The binder covers a mixed surface on its target, a putative Se/S carrier protein-like domain-containing protein from Veillonellaceae: a helix with charged side chains around a methionine, a largely hydrophobic patch of strands, and neighboring loops. All structures and binding effects described here are computed predictions, not measurements.

Target sequence: MAAKEYYGVALLKNTREAMAVEDGAKKKGMAVRIIPTPSTIYASCGFSLKYELTEEETLKELLQELGLSVDGFYHAEKTGLSVSYEKV

Starting minibinder, 91 residues: SRRKFLATRAFLYKLLAAVKAVQALYDSGKISSKQASNILDGLAKIHANALKEVENSTELTDDEKYELLAILREVFDAIADVFRPIWKRNQ

Here is the predicted structure of the unmutated complex.
């Protein structure tokens, strides 16, 4: 049985916000990674943030602290090579 | 098809080389942060379009897609690696 992975994807507005959020999250010790925006999700920017769902509220607090917003939050369910996304 | 795979692979390696050229120009002071960022924004859009084309292709085998997606990740990471110091320097 293939293992399932659940994670969050935040759509970033531009590369500058991507770098700012990555830096702030790293300083808070959060497990985040800049990833290519999934091709199945329409977005104006090709940079997204992969984050742990358990840290989603912390991420939202960080964004507020930085004066930033995202174009959307998605929850991903990955099974093997297959990934599905739900906008939240 | 093999022809589409080879053409796409060649294109992606040229894209990677372009990113590395921008990095070298920026690191040596030959272009500004604004110039580098503008070029990288364009390269990032080209990358995103190429990623979508590869993922949605019906002409590529799964093995061909796997290889091209690995190169696409390398291109993406190279772009991010240029943006990060540009952003850091401007803080």
């Amino acid at each position: 049985m293939a293992a399932k992975e659940y994670y969050g994807v935040a759509l970033l507005k531009n590369t500058r916000e991507a770098m700012a959020v990555e830096d702030g999250a790293k300083k808070k010790g959060m497990a985040v990674r800049i990833i290519p925006t999934p091709s199945t999700i329409y977005a104006s920017c090709g940079f997204s943030l992969k984050y742990e769902l358990t840290e989603e509220e912390t991420l939202k607090e960080l964004l507020q602290e930085l004066g930033l917003s995202v174009d959307g939050f998605y929850h991903a369910e990955k099974t093997g090579l297959s990934v599905s996304y739900e906008k939240v | 098809s093999r022809r589409k795979f080879l053409a796409t692979r060649a294109f992606l390696y040229k894209l990677l080389a372009a990113v590395k050229a921008v990095q070298a120009l920026y690191d040596s002071g030959k272009i500004s942060s604004k110039q580098a960022s503008n070029i990288l924004d364009g390269l990032a859009k080209i990358h995103a379009n190429a990623l979508k084309e590869v993922e949605n292709s019906t002409e590529l085998t799964d093995d061909e897609k796997y290889e091209l997606l690995a190169i696409l990740r390398e291109v993406f990471d190279a772009i991010a690696d240029v943006f990060r110091p540009i952003w850091k320097r401007n803080q």

Problem: Binder Lys52 touches target Ser39, Phe76 rests on target Ile34, Ile35, Pro36 and Phe47, and Phe83 meets target Thr15, Met19 and Phe47. What does K52I+F76V+F83P do?

Solution: Predicted affinity is far lower, and no reliable binding pose emerges. Losing two aromatic rings and putting proline in a helix could both hurt, but their effects cannot be separated.

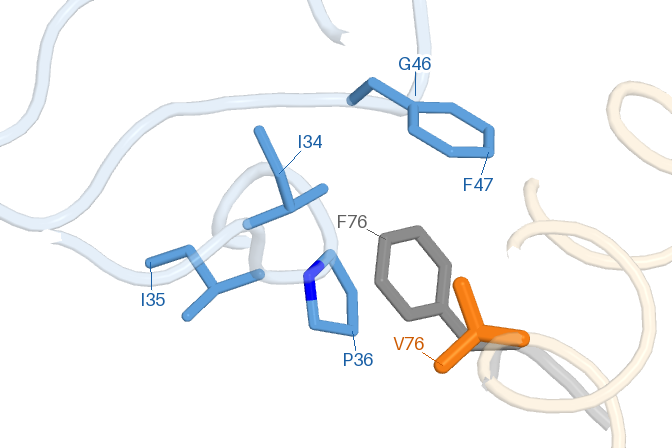
F76V overlaid on the earlier pose near target Ile34, Pro36 and Phe47, with the old side chain gray, the new one orange and target residues blue. Here and below, any dashes link polar atoms that lie close in one sampled model; a bond that most other predictions lack is treated as absent in the text.

Problem: What if F76H alone changes the ring lying on the target's strand patch?

Solution: It is predicted to destabilize the complex. Histidine keeps the same neighbors and adds a hydrogen bond to the backbone of target Ile34, which probably does not repay burying a more polar ring.

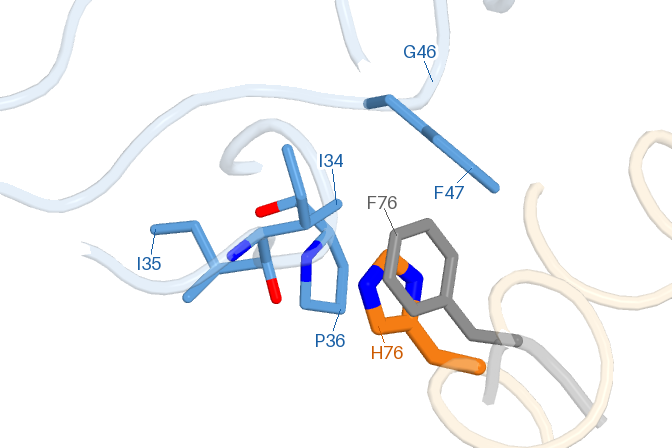
F76H beside target Ile34, Ile35, Pro36 and Phe47.

Problem: Ala44, in the binder's second helix, grazes target Phe47. How does A44N fare?

Solution: Predicted affinity is higher, and this variant becomes the current lead. Asparagine only brushes target Gly46 and Phe47, but binder Leu51 now meets target Pro36 and binder Asp62 meets target Leu81, suggesting a subtly different fit.

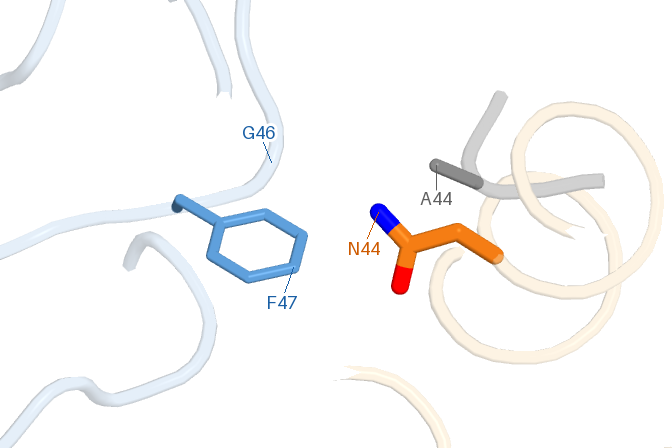
A44N beside target Gly46 and Phe47.

Problem: Tyr66, in the binder's third helix, leans on target Leu81. What comes of Y66R?

Solution: Predicted affinity is about the same, so tyrosine stays. Arginine also contacts that leucine, its long stem perhaps standing in for the ring.

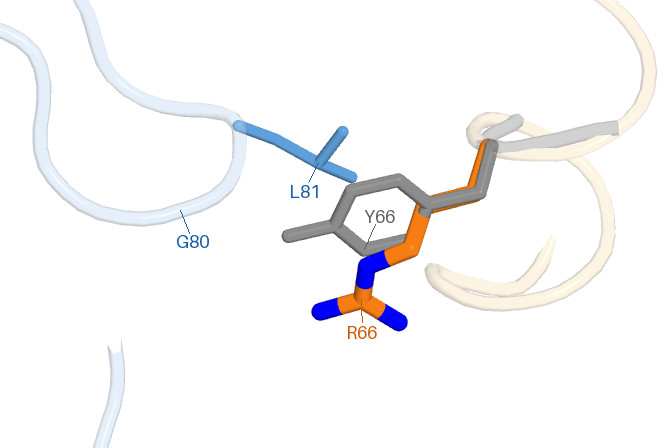
Y66R near target Gly80 and Leu81.

Problem: Binder Arg84 lies against target Met19 and forms a salt bridge with target Glu22, close to the like charge of target Lys26. What does R84M do?

Solution: It is predicted to destabilize the complex greatly, leaving the binder's placement uncertain. Methionine is uncharged, so the lost salt bridge is a likely cause.

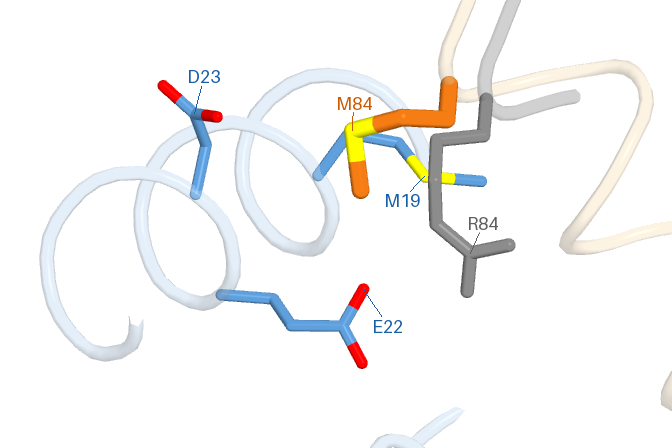
R84M with target Met19, Glu22 and Asp23.

Problem: Binder Arg73 touches target Arg33, Ile35 and Pro36 and hydrogen-bonds to the backbone of target Ile34. How does R73E compare?

Solution: The replacement is predicted to stabilize the complex and joins A44N in the current lead. Glutamate trades those contacts for a salt bridge with target Arg33. Turning repulsion into attraction probably outweighs the lost packing.

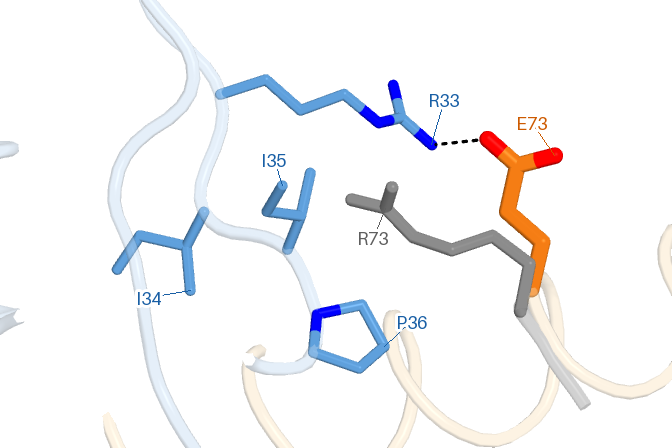
R73E beside target Arg33, Ile34, Ile35 and Pro36.

Problem: Arg2, in the binder's first helix, has no persistent target contact. Does R2L matter?

Solution: Predicted affinity is essentially unchanged, and the variant is set aside. Leucine finds no partner on the target either.

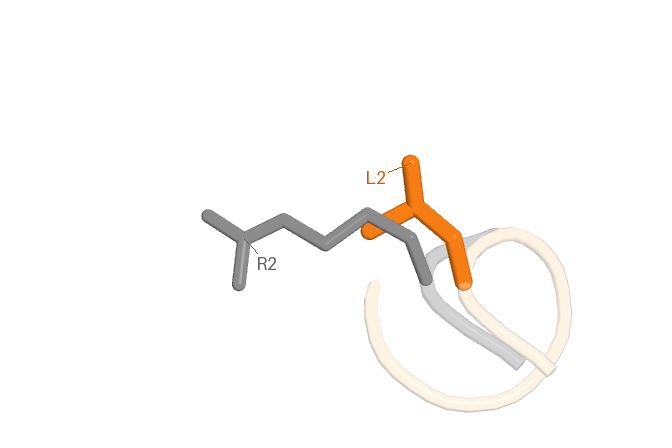
R2L, with no target residue close enough to draw.

Problem: In the current lead, binder Tyr66 touches target Gly80 as well as Leu81. What does Y66R do here?

Solution: The predicted effect is again neutral, and it is not kept. Arginine retains only the leucine contact, suggesting that the glycine contact adds little.

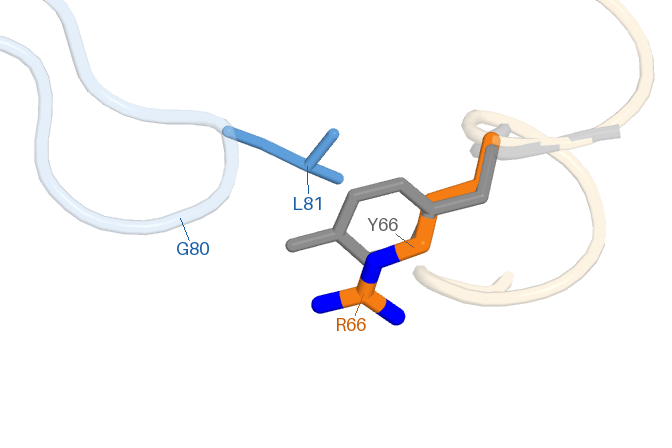
Y66R beside target Gly80 and Leu81.

Problem: Binder Lys65 contacts target Leu81, Ile79 skims target Phe47, and Arg84 pairs with target Glu22. What follows from K65L+I79K+R84A?

Solution: Predicted affinity is much lower, with no dependable pose. Losing the salt bridge fits the R84M result, though a lysine near the hydrophobic patch may also contribute.

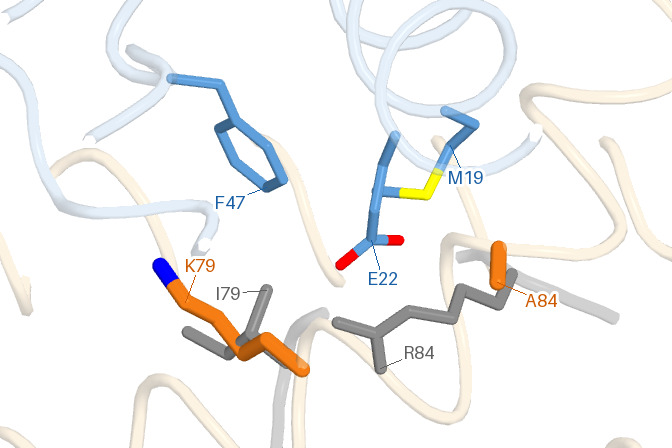
R84A and I79K overlaid on the earlier pose near target Met19, Glu22 and Phe47.

Problem: Binder Glu53 and Pro85 lack lasting target contacts, while Tyr66 touches target Gly80 and Leu81. What about E53D+Y66R+P85A?

Solution: Predicted affinity is higher, and all three enter the current lead. Binder Arg66 touches target Leu81, the other two remain off the interface, and binder Phe83 loses contact with target Met19. These contacts do not explain the gain. Removing proline may steady the third helix, but no variant isolates that change.

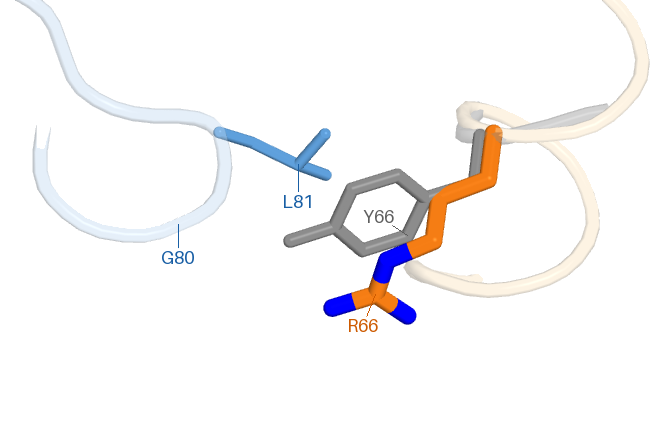
Y66R next to target Gly80 and Leu81.

Problem: Binder Phe76 covers the strand patch, Phe83 touches target Thr15 and Phe47, and Arg84 bridges to target Glu22. How does F76L+F83V+R84E fare?

Solution: The variant is predicted to destabilize the complex severely and cannot be placed with confidence. Smaller hydrophobic groups and a negative charge facing target Glu22 are both plausible causes.

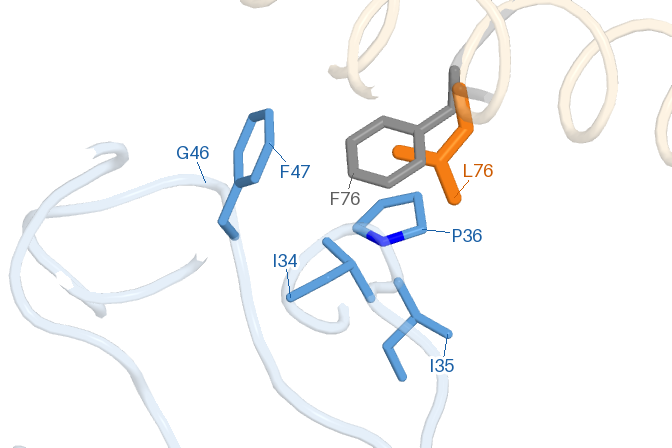
F76L overlaid on the earlier pose near target Ile34, Ile35, Pro36 and Phe47.

Problem: Binder Ala80 just reaches target Met19 and Phe47. What does A80I change?

Solution: Predicted affinity stays about level, so alanine remains. Isoleucine packs against target Met19, Ile34 and Phe47, while binder Asn44 and Glu73 gain packing on target Phe47 and Arg33, respectively. More contact does not always bring a predicted benefit.

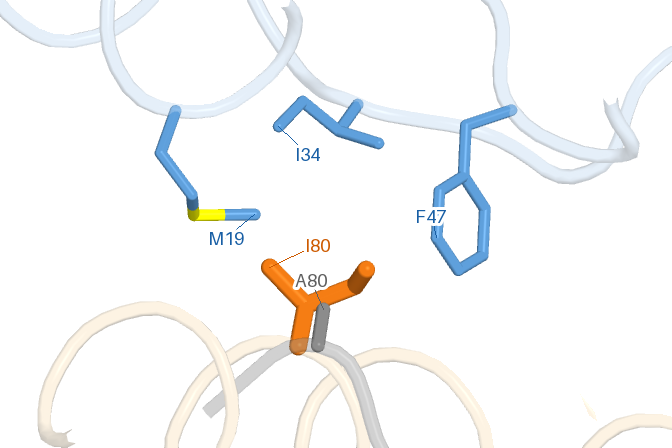
A80I among target Met19, Ile34 and Phe47.

Problem: Binder Asn44 brushes target Gly46 and Phe47, Lys52 meets target Ser39, and Phe76 sits on the strands. What does N44V+K52T+F76L do?

Solution: Predicted affinity is far lower. Valine packs against target Phe47 and binder Phe83 regains target Met19, but threonine scarcely reaches target Ser39 and leucine loses target Ile34. The shortfalls may outweigh the gains, though no single replacement can be blamed.

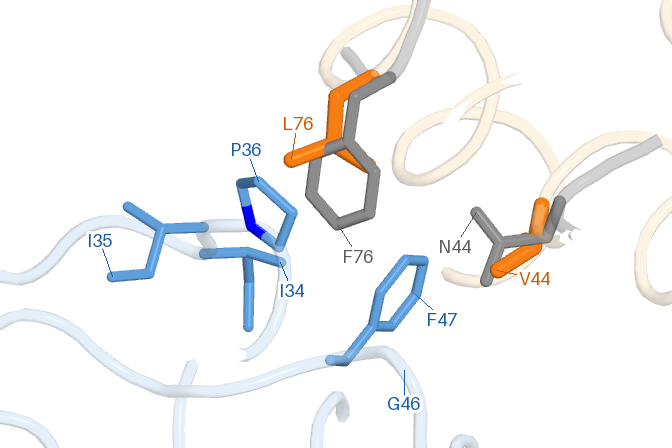
F76L and N44V near target Ile34, Pro36, Gly46 and Phe47.

Problem: Binder Lys34 and Val82 make no consistent target contact, and Ala80 lightly touches target Met19 and Phe47. How does K34R+A80V+V82I compare?

Solution: Predicted stability is much the same, and the current lead stands. Only binder Val80 engages the target, at Ile34 and Phe47. As with A80I, extra bulk here seems merely tolerated.

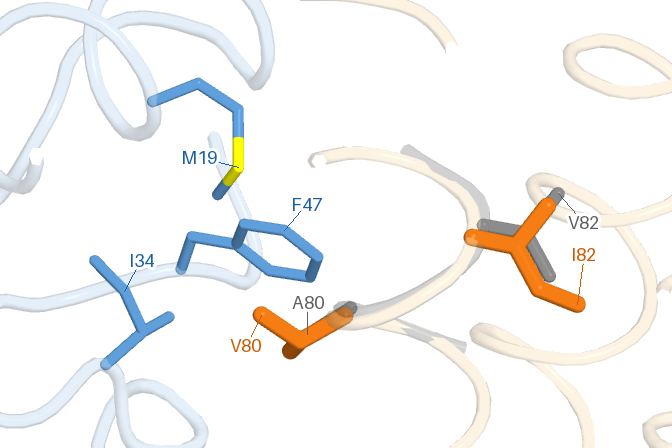
A80V and V82I with target Met19, Ile34 and Phe47.

Problem: Binder Phe76 contacts target Ile34, Ile35, Pro36 and Phe47. What does F76L do by itself?

Solution: It is predicted to destabilize the complex. Leucine keeps those partners, while binder Ile79 and Phe83 gain packing on target Phe47 and Met19, respectively. Taken with F76H, this suggests that the patch prefers a side chain both broad and nonpolar.

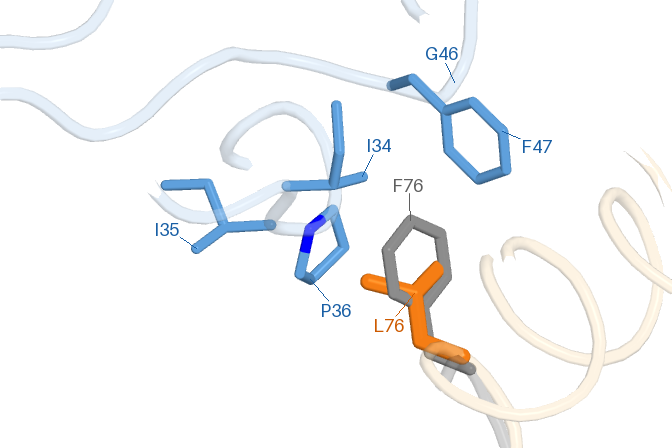
F76L against target Ile34, Ile35, Pro36 and Phe47.

Problem: Binder Asn44 makes glancing contact with target Gly46 and Phe47. What happens with N44H?

Solution: Predicted affinity hardly moves, so asparagine stays. Histidine packs more fully against both residues, with no evident benefit.

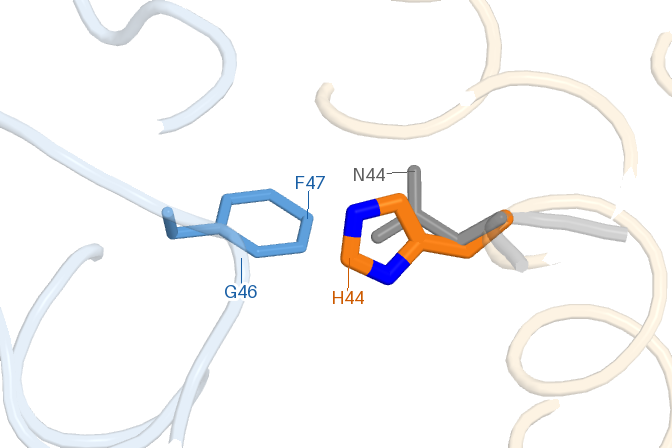
N44H beside target Gly46 and Phe47.

The best design overall carries A44N+E53D+Y66R+R73E+P85A. Its interface is confidently modelled, and its predicted affinity is far higher than that of the starting design.

Final sequence: SRRKFLATRAFLYKLLAAVKAVQALYDSGKISSKQASNILDGLNKIHANALKDVENSTELTDDEKRELLAILEEVFDAIADVFRAIWKRNQ

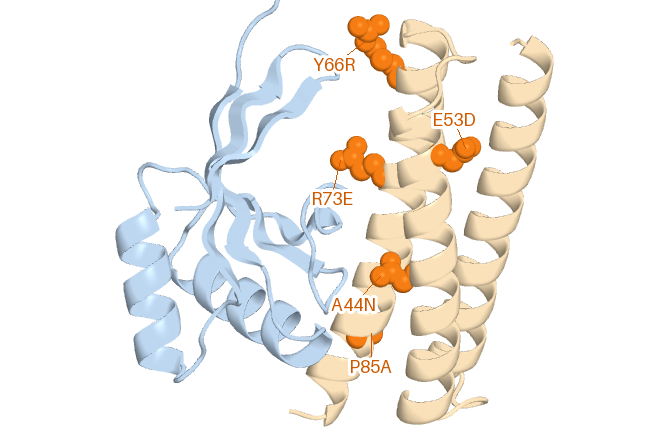
The final complex, with the target pale blue, the binder pale orange and side chains that differ from the start as orange spheres.

The predictions favor a binder whose third helix matches both the target's hydrophobic patch and its charges. Binder position 76 does best with phenylalanine over the strands, position 84 with arginine facing target Glu22, and position 73 with glutamate, which joins binder Asp77 in pairing with target Arg33. Binder Phe83 and Trp87 add aromatic packing along the target's helix, though neither is tested alone. The second helix supplies contacts at target Pro36 and Ser39, and at binder position 44 asparagine is favored over alanine, with histidine comparable.

The changes to avoid, by these predictions, are a smaller or more polar side chain at binder position 76, loss of the positive charge at 84, and a positive charge facing target Arg33. Proline within the third helix may also be worth avoiding, while extra bulk at binder position 80 brings no predicted gain.